The target is a bacterial VOC domain-containing protein, or possibly a single domain of it. Its binding site comprises one face of a helix, the proline- and glycine-rich loop that follows, and charged residues near the C-terminus.

Target sequence: MIHHVQIACPEGAEDRMRAFYTGVLGWHELPKPPLLAARGGCWFAVPGGGELHVGVESDFRAARKAHPAFVVDIDAVGSALIQAGSPVRWADPAEIPGRGRFHTDDPVGNRLEFLEAER

Starting 66-residue minibinder: QPPLADRESFLRQTEEQLAIAERYAKAVAKSKGSKSKKAQEWYEWYKYQARRIRRFIEALKKVMKQ

Co-folded model of the target and the binder:
Amino acid sequence: MIHHVQIACPEGAEDRMRAFYTGVLGWHELPKPPLLAARGGCWFAVPGGGELHVGVESDFRAARKAHPAFVVDIDAVGSALIQAGSPVRWADPAEIPGRGRFHTDDPVGNRLEFLEAER
Amino acid sequence: QPPLADRESFLRQTEEQLAIAERYAKAVAKSKGSKSKKAQEWYEWYKYQARRIRRFIEALKKVMKQ
């Protein structure tokens, strides 16, 4: 079981990250311990368990391939992304038959994958 | 909100994924062993995914008209 996934953002992007992860995805923001809060960034509860930690990185560059994957209600998440103007890039359905999945990008270009629970 | 050109690109990409799912369903239906339980499961999966992607295409078209 994974406790959390760490991703990064540029300095000053925290409110854009909140607008996406909380405002679009509906994930609750978690409090950071006081000493860590002074470093910036933001943490979110992942529905179904675990946490997403966003840390500030001064030379931030989004990875081109590396990304986290989350099990969600992909019909609901995909609809919210479309309404927000984010991409919904459906994966080839032959790769994992019986399990719908797609990729998107967060506001700073981190690739994300969403997939449904096994049927 | 992304520019209109980005949304048009999202739509084209999504239409391509619909066509892929539909092509896979047809290929399974014409294959040797198409009556097997596994082939029927793959066929139903590709058809289900195609219907889902079609709903997303309609949602995306609606957002593009606003």

At the outset, binder Gln17, Gln49, Arg52, Ile53 and Phe56 surround target Trp90, while binder Tyr24, Trp45 and Tyr46 meet the loop around target Pro93. Each round mutates the current lead and is compared with it. All structures and effects described here are computed predictions, and none has been tested experimentally.

## Round 1: position 48

Under p.Tyr48Arg, predicted binding to the target is far worse. The tyrosine, on binder helix 2, only grazes target Asp75 and Arg119, and arginine finds no stable partner. Binder Tyr24 and Trp45 also lose their hydrogen bonds to the target loop, suggesting a disturbance beyond the mutated site.

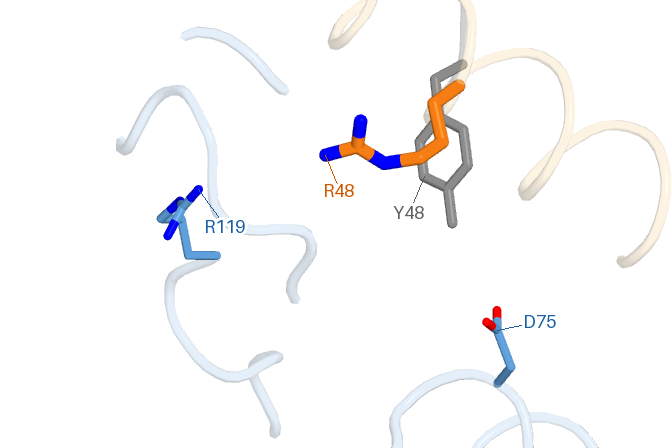
Binder p.Tyr48Arg, with the old side chain in gray, the new one in orange, and target Asp75 and Arg119 in blue. Dashes in these pictures mark polar contacts in a single prediction; the text follows the consensus of the predictions, so the two can differ.

## Round 2: positions 49 and 52

As a result of p.Gln49Met/p.Arg52Asn, much predicted affinity is lost. Both original helix 2 residues rest against target Trp90, and Arg52 also forms salt bridges with target Asp75 and Glu116. A short, neutral asparagine cannot replace that charge pairing, but the mutant cannot be placed reliably on the target, and neither mutation is tested alone.

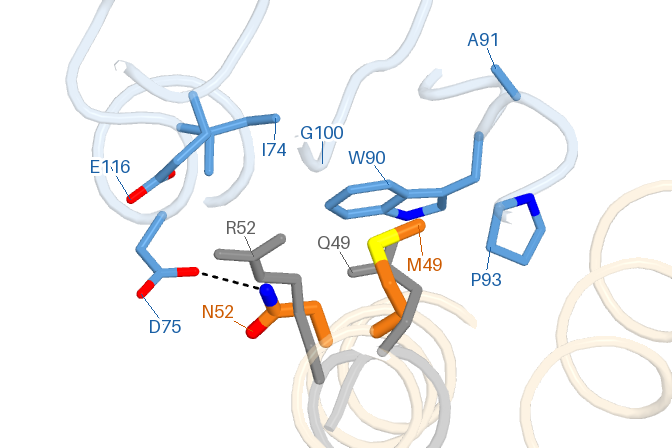
Binder p.Gln49Met/p.Arg52Asn, with target residues including Asp75, Trp90 and Glu116.

## Round 3: position 59

Predicted affinity for p.Ala59Leu is classed as improved. Alanine, late in binder helix 2, touches only target Ile82, whereas leucine also reaches target Ser79. The larger nonpolar side chain probably covers the target helix more fully. This design becomes the current lead.

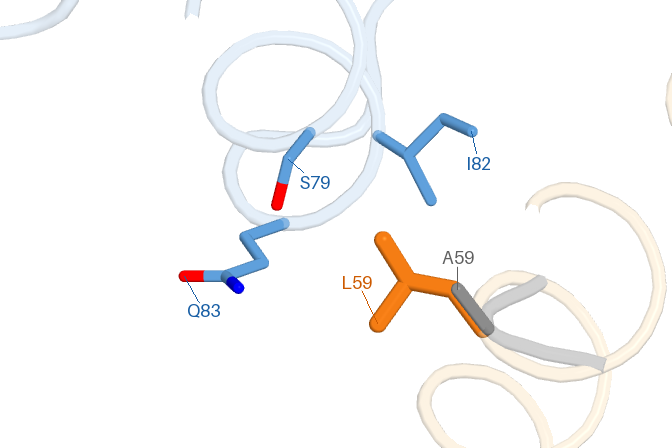
Binder p.Ala59Leu beside target Ser79, Ile82 and Gln83.

## Round 4: positions 48 and 56

The pair p.Tyr48Arg/p.Phe56Asn is predicted to be affinity-reducing. In the current lead, binder Tyr48 hydrogen-bonds to target Arg119; arginine instead brings a like charge close to it. Binder Phe56 lies across target Asp75, Gly78, Ile82 and Trp90, while asparagine retains Ile82 and hydrogen-bonds to Trp90. Repulsion and reduced nonpolar coverage may both contribute.

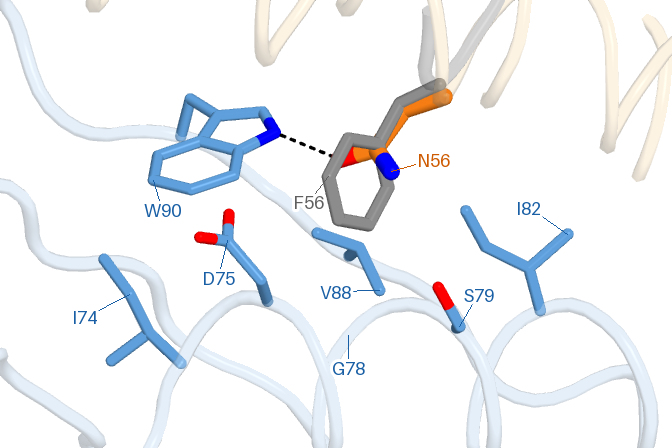
Binder p.Phe56Asn, with target residues including Gly78, Ile82 and Trp90.

## Round 5: position 14

With p.Thr14Ile, modelled binding moves sharply downward. The threonine, on binder helix 1, lightly brushes target Val88 and Trp90. The mutant docks differently, with isoleucine against target Pro34, which suggests that the original arrangement accommodates a bulkier, nonpolar residue here poorly.

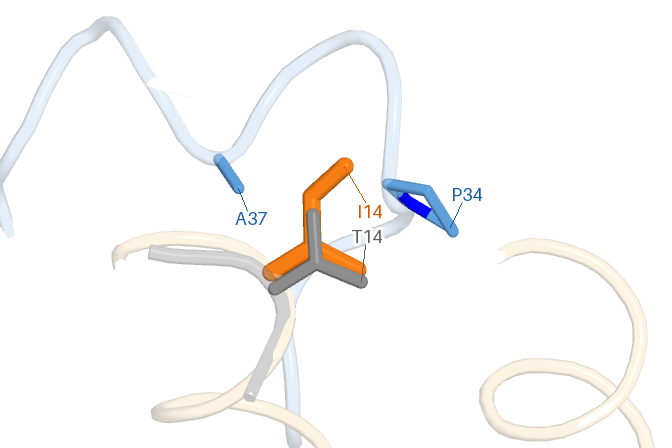
Binder p.Thr14Ile near target Pro34 and Ala37, with the old binder superimposed on the new pose.

## Round 6: position 17

Introducing p.Gln17Pro into the binder weakens predicted binding. Proline still meets target Trp90, but binder Tyr24 loses its hydrogen bond to target Asp92 and its packing against Asp92 and Pro93. Lacking a backbone amide hydrogen, proline may distort helix 1 and displace residues farther along it.

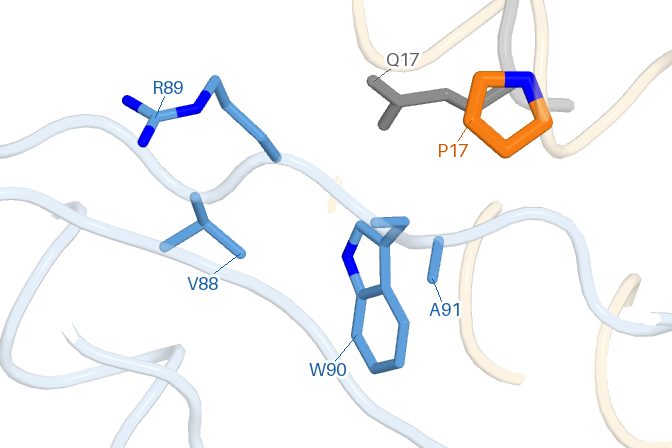
Binder p.Gln17Pro alongside target Val88, Arg89, Trp90 and Ala91.

## Round 7: positions 45 and 56

Under p.Trp45Asn/p.Phe56Gln, computed binding is much worse. Binder Trp45 hydrogen-bonds to the backbone of target Pro93 and covers the loop from Pro97 to Gly100. Asparagine keeps only Gly98, though it adds a hydrogen bond to target Arg119. Glutamine at binder position 56 gives up target Asp75. The polar replacements probably cannot match the broad aromatic surfaces, although their separate effects are unresolved.

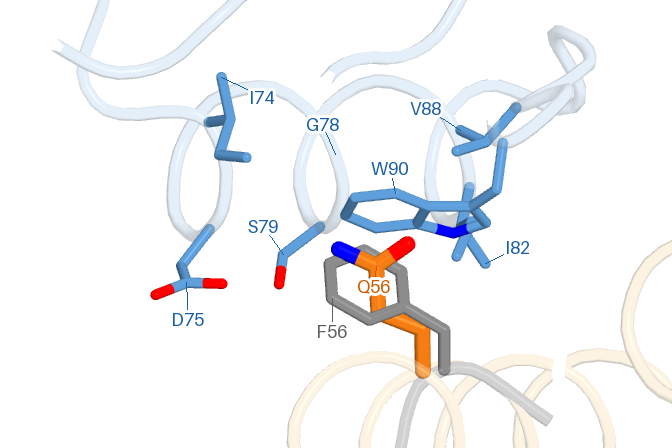
Binder p.Phe56Gln, with target residues including Asp75, Gly78, Ile82 and Trp90.

## Round 8: position 20

As a result of p.Ile20Lys, predicted affinity is lost. The helix 1 isoleucine skims target Pro93, whereas lysine forms a salt bridge with target Asp92. Binder Gln13 and Gln17 gain hydrogen bonds to the target backbone, but Trp45, Tyr46 and Gln49 on helix 2 lose interactions with the loop. The gains on one helix apparently fail to offset the losses on the other.

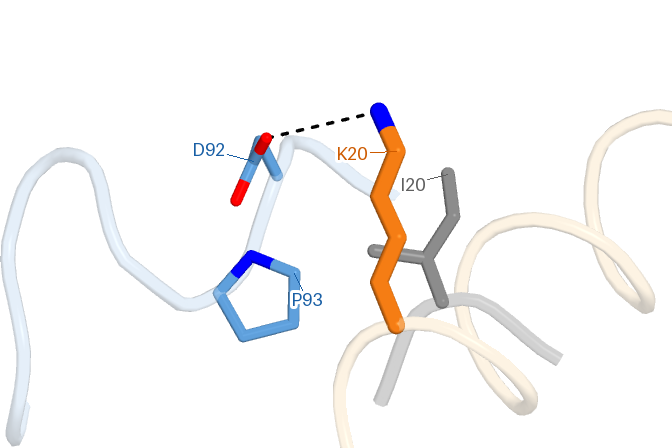
Binder p.Ile20Lys beside target Asp92 and Pro93.

## Round 9: position 48

Computed affinity for p.Tyr48Arg, now in the lead carrying Leu59, is compromised. Tyrosine's hydrogen bond and packing with target Arg119 give way to neighbouring positive charges, a plausible source of the penalty. Unlike round 4, this comparison isolates the mutation.

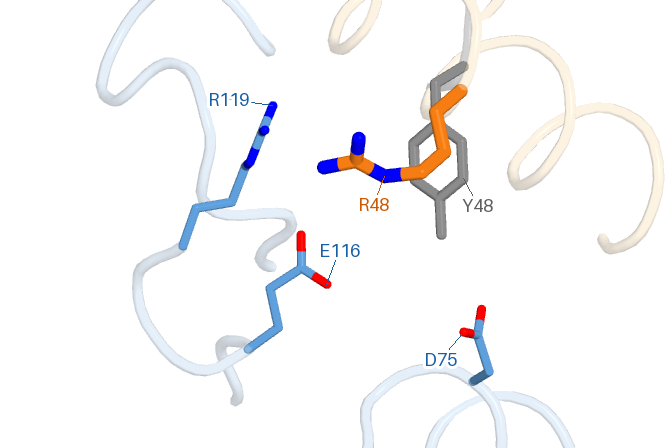
Binder p.Tyr48Arg with target Asp75, Glu116 and Arg119.

## Round 10: positions 53 and 60

The pair p.Ile53Leu/p.Leu60Gln is predicted to be affinity-enhancing. Both helix 2 positions keep their partners, target Trp90 and Ile82 respectively. The gains appear on helix 1: binder Gln13 meets target Arg89 and hydrogen-bonds to the Trp90 backbone, and binder Thr14 settles against Trp90 as binder Gln49 loosens from it. The binder may be subtly reseated, but neither mutation can be credited alone. Both are carried forward with Leu59 as the current lead.

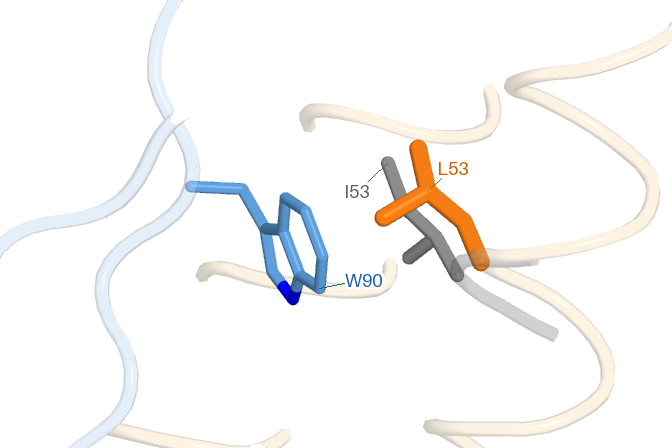
Binder p.Ile53Leu next to target Trp90.

## Round 11: positions 48 and 63

With p.Tyr48Arg/p.Val63Tyr, the direction of predicted binding is downward. Near the binder's C-terminus, Tyr63 touches target Ile82 and Gln83 just as valine does. Binder Arg48 again faces target Arg119, and binder Trp45 loses its hydrogen bond to the target backbone. Rounds 1 and 9 make the arginine the likelier cause.

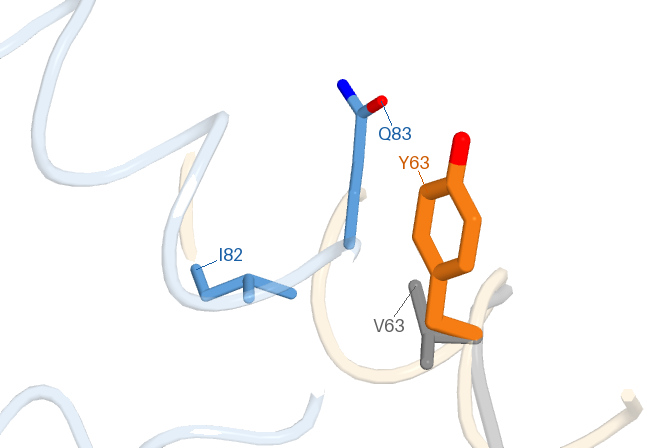
Binder p.Val63Tyr beside target Ile82 and Gln83.

## Round 12: position 14

Placing p.Thr14Ile in the current lead greatly weakens modelled binding. Binder Thr14 now rests on target Trp90, and the mutant yields no reliable docked arrangement. Together with round 5, this suggests that threonine's small size or its hydroxyl matters here.

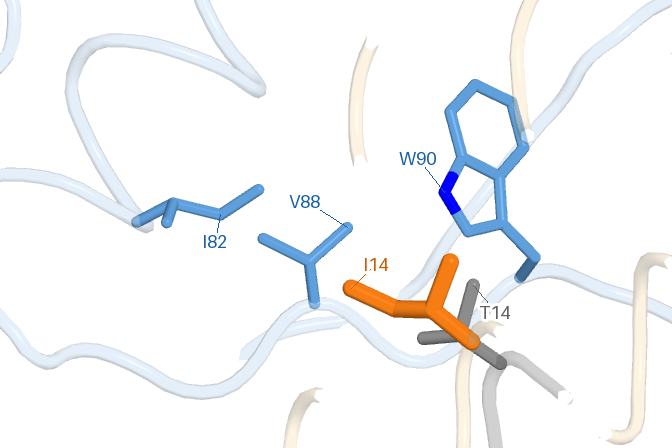
Binder p.Thr14Ile with target Ile82, Val88 and Trp90.

## Round 13: position 17

Under p.Gln17Pro, binding is predicted to be far worse than in the current lead. Proline stays against target Trp90, but binder Thr14 leaves it, and binder Gln13 and Tyr24 lose their hydrogen bonds to the target. Losses on both sides of the proline again suggest a distorted helix 1.

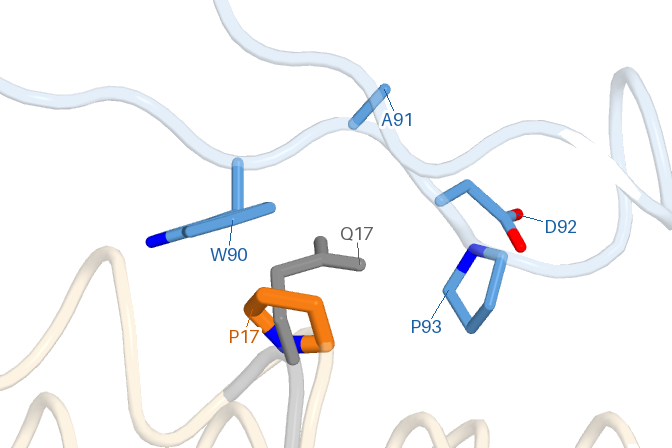
Binder p.Gln17Pro alongside target Trp90, Ala91, Asp92 and Pro93.

## Round 14: positions 20 and 63

As a result of p.Ile20Lys/p.Val63Tyr, predicted affinity is neither appreciably gained nor lost. Binder Lys20 pairs with target Asp92 while retaining isoleucine's contact with Pro93, and Tyr63 keeps valine's partners. Binder Ala21 gains target Pro93, but binder Thr14 loses target Trp90. As in round 8, the added salt bridge comes with no net benefit, and the current lead is retained.

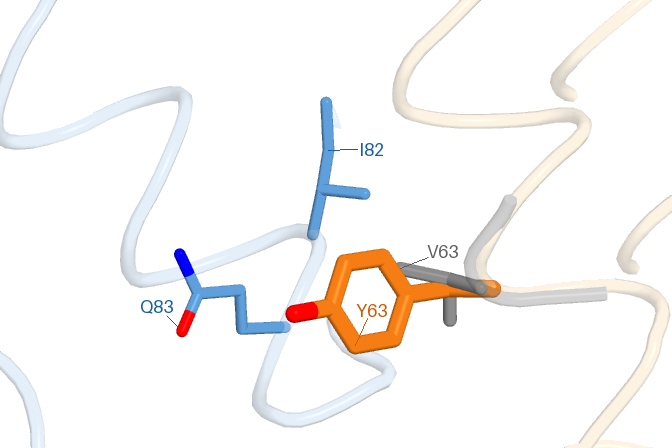
Binder p.Val63Tyr with target Ile82 and Gln83.

## Round 15: position 24

Modelled affinity for p.Tyr24Glu is essentially unaltered. Glutamate keeps target Ala94 but gives up tyrosine's contacts with target Asp92 and Pro93, and binder Thr14 and Trp45 also lose interactions. Binder Gln17 and Ile20 newly engage Asp92, the former through a hydrogen bond to its backbone, which may compensate. The mutation is not carried forward.

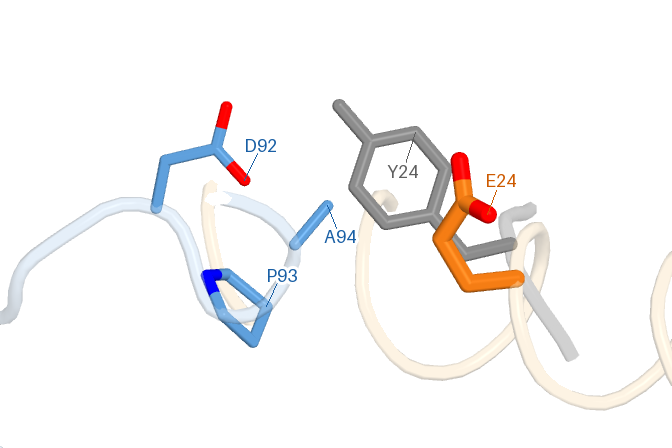
Binder p.Tyr24Glu beside target Asp92, Pro93 and Ala94.

## Round 16: positions 24 and 48

The pair p.Tyr24Val/p.Tyr48Gln is computed to be affinity-reducing. The tyrosines' hydrogen bonds to target Asp92 and Arg119 disappear, leaving only glancing contacts with Ala94 and Arg119. Because position 24 tolerates glutamate, loss of the ring at 48 may matter more, although valine could carry its own cost.

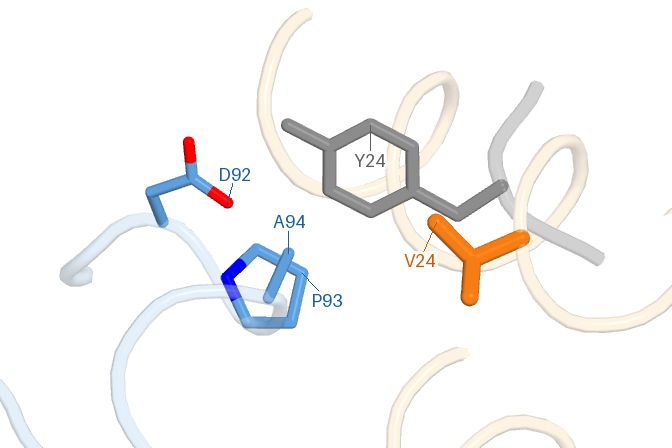
Binder p.Tyr24Val beside target Asp92, Pro93 and Ala94.

## Round 17: positions 17 and 59

With p.Gln17Leu/p.Leu59Thr, expected binding moves steeply downward. Binder Leu17 extends beyond target Trp90 to Asp92 and Pro93, but binder Gln13 and Thr14 lose their hold around target Arg89 and Trp90. Binder Thr59 also forfeits the contact with target Ser79 gained in round 3. Either mutation, or both, could be responsible.

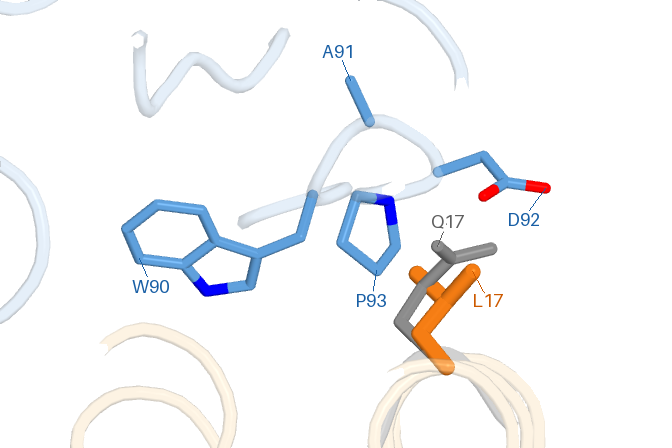
Binder p.Gln17Leu alongside target Trp90, Ala91, Asp92 and Pro93.

## Round 18: position 49

Introducing p.Gln49Ile into the binder severely weakens predicted binding. Glutamine lies loosely against target Trp90, Pro93 and Gly100. Isoleucine sits more closely on Trp90 and Pro93, while binder Trp45 loses Gly100. These modest contact changes do not explain so large a drop.

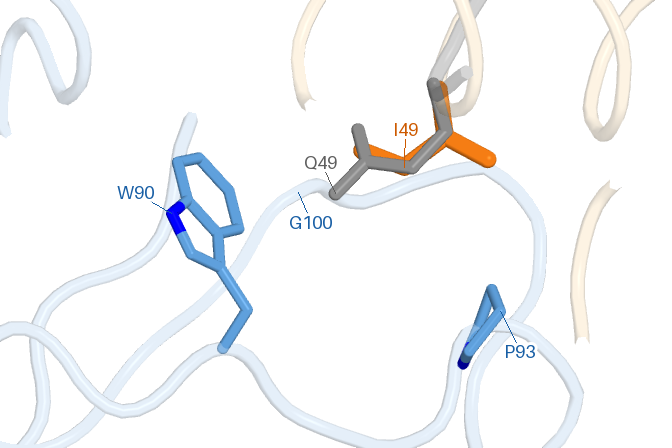
Binder p.Gln49Ile with target Trp90, Pro93 and Gly100.

## Final design and target preferences

The best design is that of round 10, p.Ile53Leu/p.Ala59Leu/p.Leu60Gln relative to the start. It is predicted to bind better than the starting design, and its interface is modelled with confidence.

Final sequence: QPPLADRESFLRQTEEQLAIAERYAKAVAKSKGSKSKKAQEWYEWYKYQARRLRRFIELQKKVMKQ

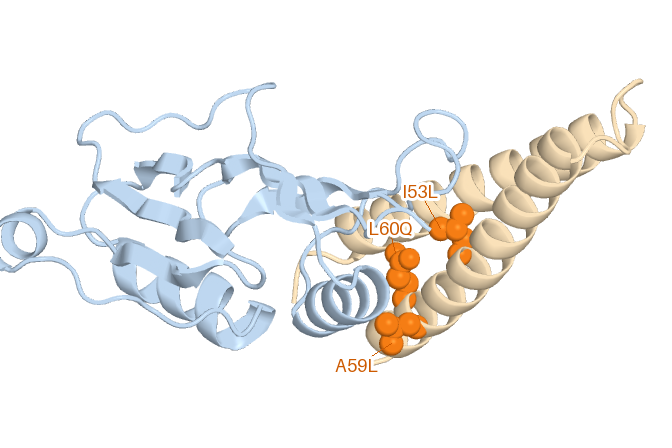
The final complex, with the target in pale blue, the binder in pale orange and the side chains that differ from the start as orange spheres.

The predictions favor a binder that encloses target Trp90, with polar Gln13, Thr14 and Gln17 on helix 1 and nonpolar Leu53 and Phe56 on helix 2. Along the target helix, they prefer leucine to alanine at binder position 59, and they support Gln60 in combination with Leu53. Binder Tyr48 suits target Arg119 as a neutral, hydrogen-bonding aromatic partner. They also favor keeping the binder's aromatic Trp45 and Phe56, and its positive Arg52 opposite target Asp75 and Glu116, although that evidence comes from paired mutations. Binder position 24 accepts glutamate, and position 63 may accept tyrosine.

The predictions disfavor arginine at binder position 48, proline at 17, and isoleucine at 14 or 49. They also show no benefit from lysine at 20, despite its salt bridge, so a new contact is best judged by what happens across the whole interface.